Designing a nanobody against a bacterial HPt domain-containing protein

The target is a bacterial protein containing a histidine phosphotransfer (HPt) domain. The nanobody's site spanned a loop near the target's N-terminus and adjacent helices bearing both hydrophobic and charged side chains. Nothing was tested at the bench, so all structures and binding outcomes here are computed predictions.

Target sequence: MNLPDPNAFSLDINDPADAELIEYFLAELPDRIDSIEAAFSNDDYDALSRVAHQLKGAAPGFGFPTIGTEAGKLEQHIRSISDPAEGIDGLRSQVESLISLCSSYIKPV

Starting nanobody, the initial working design: QLQLVESGGGLVQAGGSMRLSCAASRNIGNFLTGWHRQAPGKQRELVAKIFGDSGSYADSVKGRFTISRDNTKNTVYLQMNSLKVEDTAVYYCAALDLLNLEDYWGQGTQVTVSS

A model of the two together, with the target as the first chain:
Amino acid sequence: MNLPDPNAFSLDINDPADAELIEYFLAELPDRIDSIEAAFSNDDYDALSRVAHQLKGAAPGFGFPTIGTEAGKLEQHIRSISDPAEGIDGLRSQVESLISLCSSYIKPV
Amino acid sequence: QLQLVESGGGLVQAGGSMRLSCAASRNIGNFLTGWHRQAPGKQRELVAKIFGDSGSYADSVKGRFTISRDNTKNTVYLQMNSLKVEDTAVYYCAALDLLNLEDYWGQGTQVTVSS
């Protein structure tokens, strides 16, 4: 699976066309939060890792490097889950941290 | 899950024109699409990108190249005019799925501009 790389498209918030793309990314965050919650709730670490991987690769290019960093930490933690004693500790708090960060960019309606 | 197939490359004399096509295997309405190129010994660079009706271009090709998209044919085009030897490169079609955050690349097509 290729690592997504929106940096190849050189997005710039000050370009009106790119601002629309960034708003597309933001508009999809609620669905990504739902996917993270569902994957974690079902112990579906493959799905959780996939969403984390996508955000790690893509979010910095859309202007959200902190989402990318938190998603990368979660992906790395999931990879260590073959050590279940350490894999269980802190995983919930990392998931909650990523969800809280993504939620901070979602405007109330 | 998206296949991109480039066509239209080849040999052309400086000052000439060439049109590249990129056929997508399904609808690309929610995709950011574009063309990159890689000349020998250089890094791959973005040439042009398009989402909806809004295209944007690298400075080196502004006024000479036009990107367009026909969503009924799932095809992205690059019209290249006033070609220069410096435009010689392998040109790659690329797409970023804005919903699934996945990118896809074509195999590349060689464009060679002779003086």

The first variant was K49I, in CDR2. Binder Lys49 formed a salt bridge with target Asp18, lay against target Phe9 and hydrogen-bonded to its backbone. Predicted binding was much weaker, and no reliable pose emerged. Isoleucine can make neither polar interaction, which probably mattered.

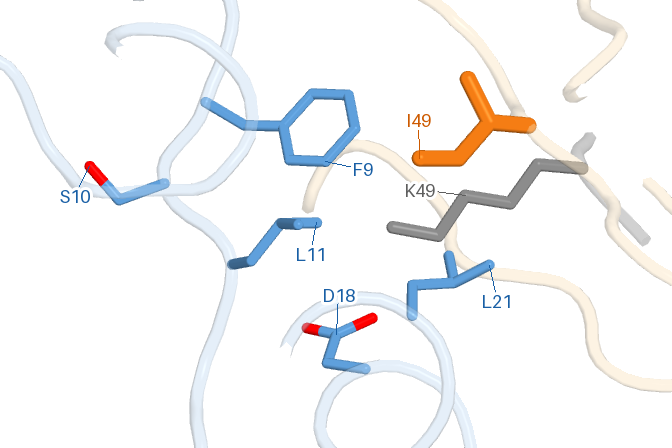
K49I near target Phe9 and Asp18, with the old side chain in gray, the new one in orange and target residues in blue. Each close-up shows one of several predicted models, with close polar atoms joined by dashes; some don't hold up in repeat predictions, and the text doesn't count them.

K49L/L96I replaced the same lysine along with CDR3 Leu96, which touched target Phe9 and Phe62. The pair was predicted to impair binding severely, and the complex could not be placed with confidence. Losing the lysine could account for this, so little can be concluded about Ile96.

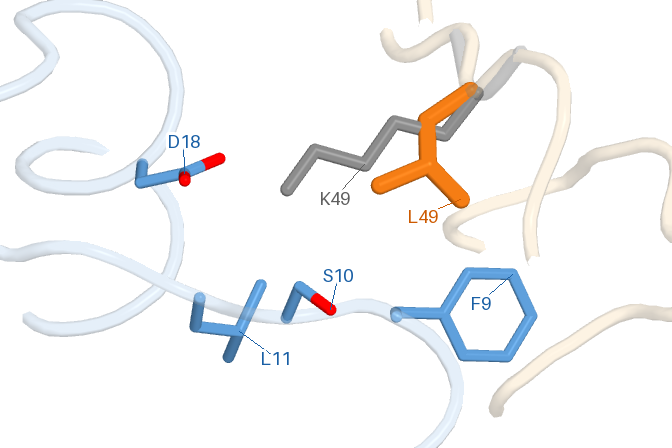
K49L near target Phe9 and Asp18, with the variant laid onto the earlier design's pose.

L96H/L99K changed two CDR3 leucines. Leu96 sat against target Phe9 and Phe62, while Leu99 touched target Glu28 and hydrogen-bonded through its backbone to target Arg32. Predicted binding was stronger, and this became the working design. His96 kept both aromatic neighbours, Lys99 kept the backbone bond, and binder Asp103 gained packing and a hydrogen bond at target Ala8. Lysine may suit the acidic neighbourhood of Glu28, although no salt bridge appeared at this stage and neither edit was tested alone.

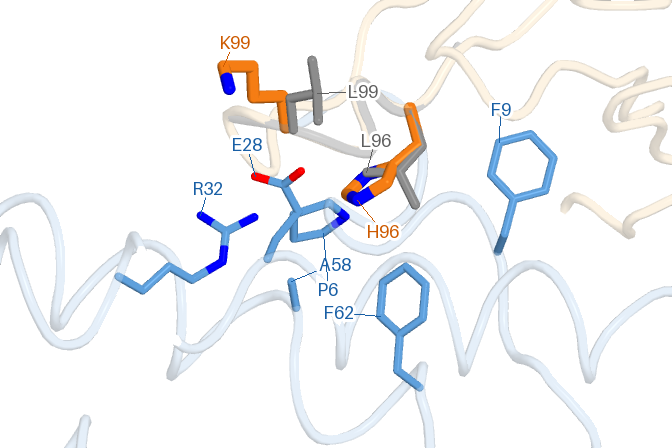
L96H/L99K with target Phe9, Glu28, Arg32 and Phe62.

L32I/S56M altered CDR1 Leu32, which contacted target Phe9 and Leu21, and CDR2 Ser56, which only grazed target Asp15. Modelled binding fell sharply. With no trustworthy pose, the cause stayed open: it could have been the different branching at 32, the longer side chain at 56, or both.

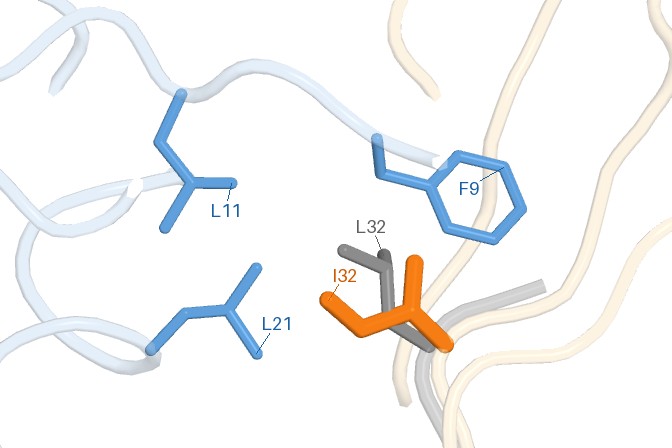
L32I with target Phe9, Leu11 and Leu21.

H96W enlarged the binder ring that met target Phe9 and Phe62. It was predicted to impair binding. Trp96 kept Phe9 but traded Phe62 for target Pro6. Binder Leu101 also lost target Phe25, and binder Asp103 lost target Ala8, suggesting that the bulkier ring unsettled the rest of CDR3.

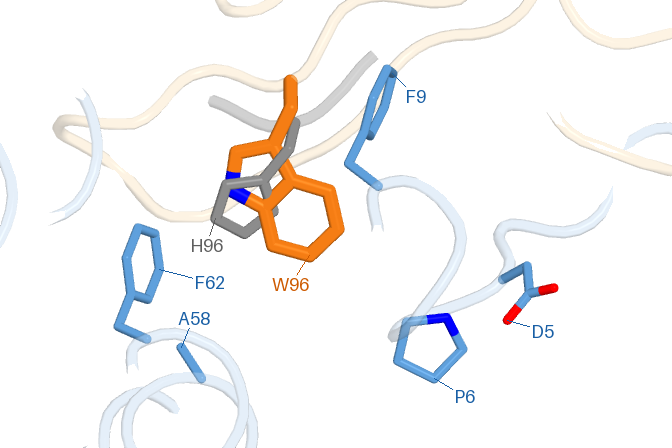
H96W with target Pro6, Phe9 and Phe62.

D103H replaced the CDR3 aspartate that rested on target Ala8 and hydrogen-bonded to its backbone. Predicted binding was weaker. His103 instead bonded to the backbone of target Asp5 and touched Asp5 and Pro6, while binder Leu98 and Leu101 lost target Leu21 and Phe25, respectively. The new attachment may have come at the expense of packing on the helices.

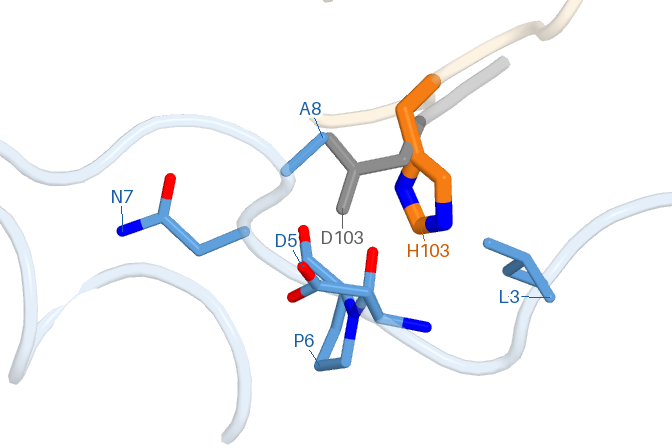
D103H with target Asp5, Pro6 and Ala8.

D103L put a hydrophobic side chain at that same contact with target Ala8. This too weakened predicted binding. Leu103 moved to target Phe9, and although binder Lys49 gained a bond to the Phe9 backbone, the same helical contacts disappeared. Both replacements had let go of Ala8, a plausible shared cause.

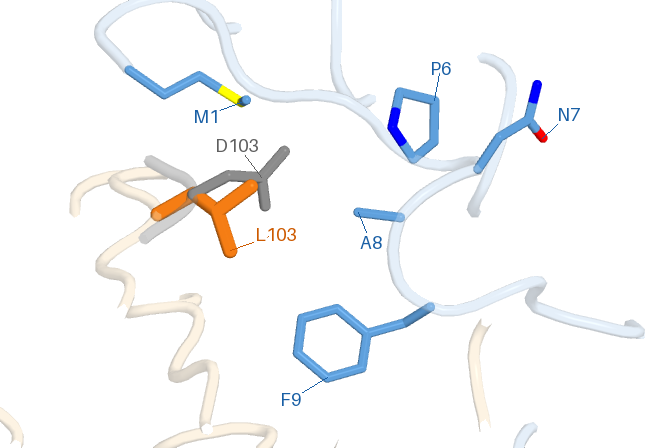
D103L with target Ala8 and Phe9.

K99W changed the CDR3 residue whose backbone bonded to target Arg32. Predicted binding stayed about the same, so Lys99 was kept. Trp99 hydrogen-bonded to target Tyr24 and spread across Tyr24, Phe25, Glu28, Arg32, Leu55 and Ala58, and CDR2 gained polar contacts. However, binder His96 lost target Phe62, and the backbone bonds from CDR3 to target Arg32 and Gln54 were gone. The gains and losses apparently cancelled.

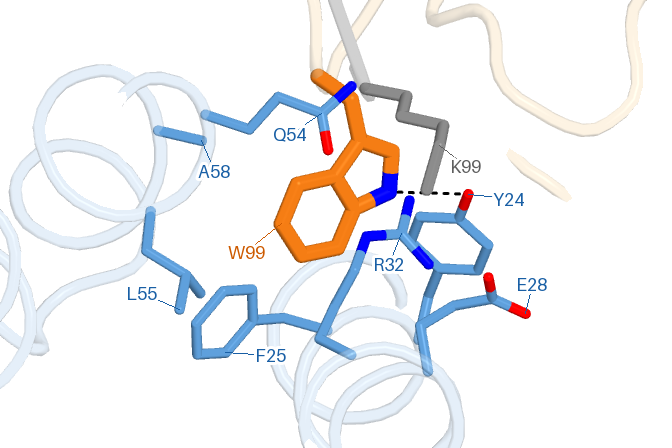
K99W with target Tyr24, Phe25, Glu28 and Arg32, with the old binder laid onto the new pose.

H96L/D103Y edited the CDR3 histidine touching target Phe9 and Phe62 and the aspartate at target Ala8. There was little change in predicted binding, and the pair was not adopted. Leu96 held both phenylalanines, Tyr103 lay against Ala8 and Phe9, and binder Glu102 gained a hydrogen bond to target Gln54. Keeping Ala8 may have set tyrosine apart from histidine and leucine at 103, though the accompanying edit blurs the comparison.

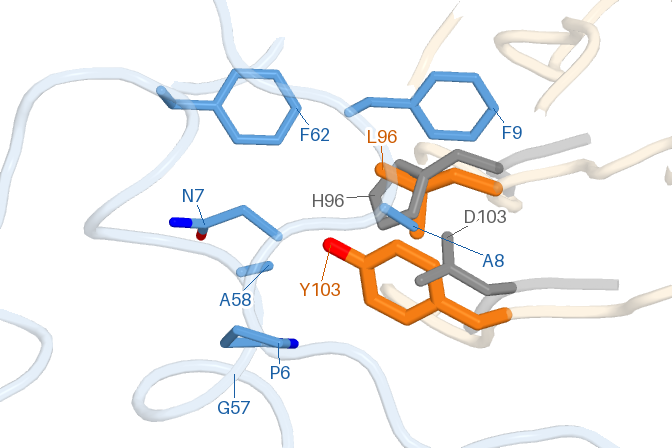
H96L/D103Y with target Ala8, Phe9 and Phe62.

F51H changed a CDR2 ring that, in the working design, touched target Glu20 and Leu21. The edit was predicted to improve binding and was carried forward. His51 retained only Leu21, and binder Ser54 lost target Ala17, so the contacts do not explain the gain. A smaller, more polar ring might be easier to accommodate beside the acidic Glu20.

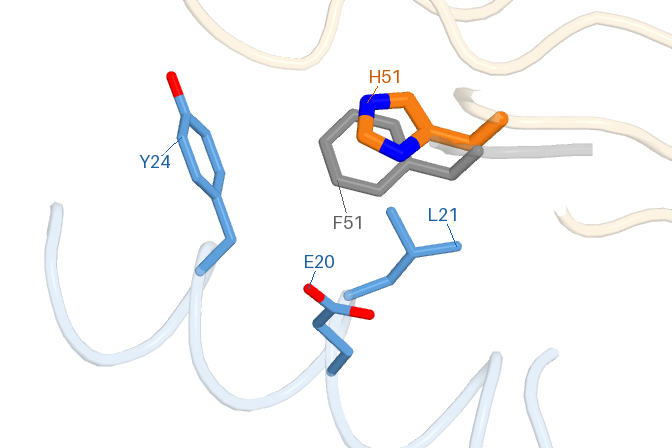
F51H with target Glu20, Leu21 and Tyr24.

F31D/H51Y combined an edit at CDR1 Phe31, which had no consistent target contact, with one at binder His51, next to target Leu21. Predicted binding was essentially unchanged, and the working design stood. Asp31 found no steady partner either, while Tyr51 kept Leu21. Position 51 may accept either ring bearing a polar group.

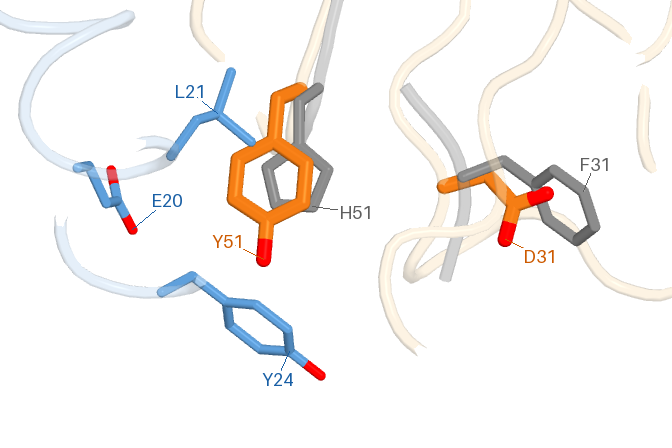
F31D/H51Y with target Glu20, Leu21 and Tyr24.

D103H was then tried with His51 in place, again removing the aspartate bonded to target Ala8. This time predicted binding was far weaker. His103 touched only target Pro6, and binder Leu98 again lost target Leu21. A new bond from binder Lys49 to the backbone of target Ser10 apparently could not compensate.

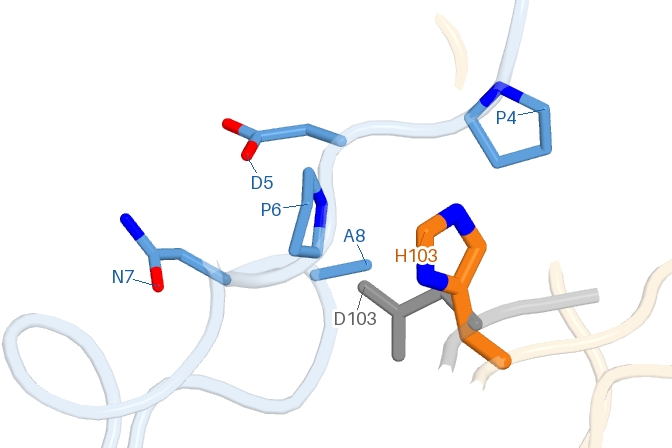
D103H with target Pro6, Asn7 and Ala8.

L32I/A94W changed CDR1 Leu32, against target Phe9 and Leu21, and framework Ala94, also against Phe9. Predicted binding was stronger, and both edits entered the working design. Ile32 kept only Leu21, while Trp94 covered target Ala8 and Phe9. Binder Lys49 stopped touching Phe9, and binder Asp103 released Ala8. The broad indole may have taken over their hold on the loop, although its contribution cannot be separated from that of Ile32.

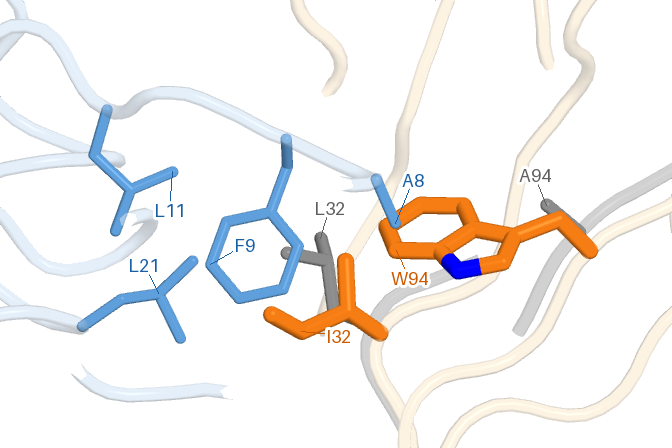
L32I/A94W with target Ala8, Phe9 and Leu21.

L101R replaced the CDR3 leucine nestled among target Phe25, Arg32, Gln54 and Ala58. It was predicted to impair binding greatly, and no dependable pose was found. A long, positively charged side chain probably fits poorly in a partly hydrophobic pocket bordered by the target's own arginine.

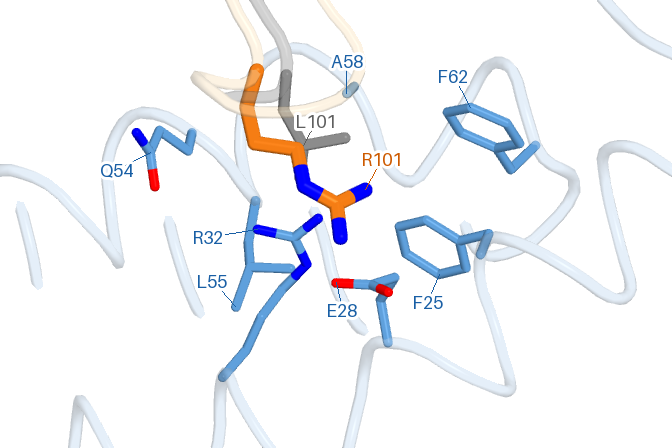
L101R near target Phe25, Arg32, Gln54 and Ala58, with the variant laid onto the earlier design's pose.

N100D added a negative charge where the CDR3 backbone hydrogen-bonded to target Gln54. Predicted binding hardly moved, and Asn100 stayed. Asp100 made the same bond, presumably because a backbone interaction depends little on such a similar side chain.

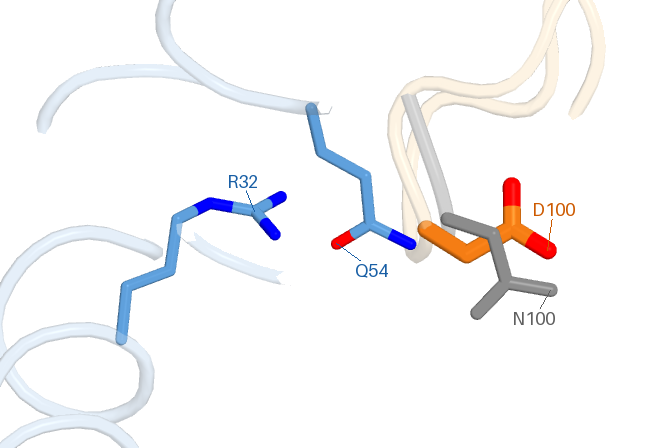
N100D with target Arg32 and Gln54.

S56Q/W94Y altered CDR2 Ser56, at the fringe of target Asp15, and framework Trp94, on target Ala8 and Phe9. Predicted binding was much weaker. Yet Gln56 hydrogen-bonded to target Asp15 and Asp18, and Tyr94 kept both loop contacts, so the contacts offer no clear explanation. Both variants that lengthened residue 56 fared badly, but each carried a second edit.

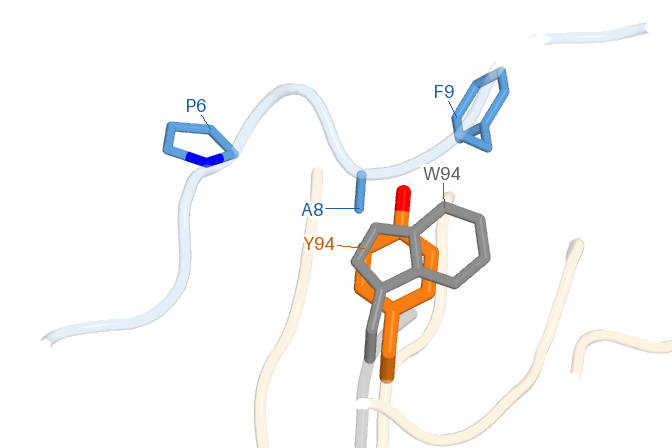
W94Y with target Pro6, Ala8 and Phe9.

The best design overall carried L32I/F51H/A94W/L96H/L99K. Its predicted binding was far stronger than that of the starting nanobody, and its interface was modelled with moderate confidence.

Final sequence: QLQLVESGGGLVQAGGSMRLSCAASRNIGNFITGWHRQAPGKQRELVAKIHGDSGSYADSVKGRFTISRDNTKNTVYLQMNSLKVEDTAVYYCWAHDLKNLEDYWGQGTQVTVSS

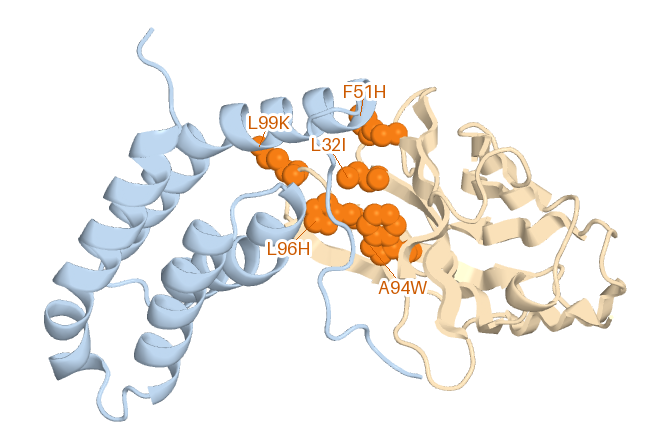
The whole final complex, with the target in pale blue, the binder in pale orange and side chains that differ from the start as orange spheres.

For this target, the predictions favor a binder that covers the loop and holds the helices at once. Target Ala8 and Phe9 were surrounded by rings and hydrophobic side chains from binder His36, Leu46, Trp94, His96 and Trp105, with His96 also reaching target Phe62. On the helices, they favor aliphatic residues at binder 32 and 98 and a polar ring at 51 around target Leu21, plus leucine at 101 beside target Phe25. Binder Lys49 paired with target Asp18 and, in the final model, binder Lys99 with target Glu28, while the CDR3 backbone bonded to target Arg32 and Gln54.

The predictions argue against aliphatic replacements for binder Lys49, tryptophan at 96, arginine at 101, and histidine or leucine at 103, at least while Asp103 holds target Ala8. Longer side chains at binder 56 deserve caution. Extra contacts alone did not ensure stronger predicted binding, so check what each new side chain displaces.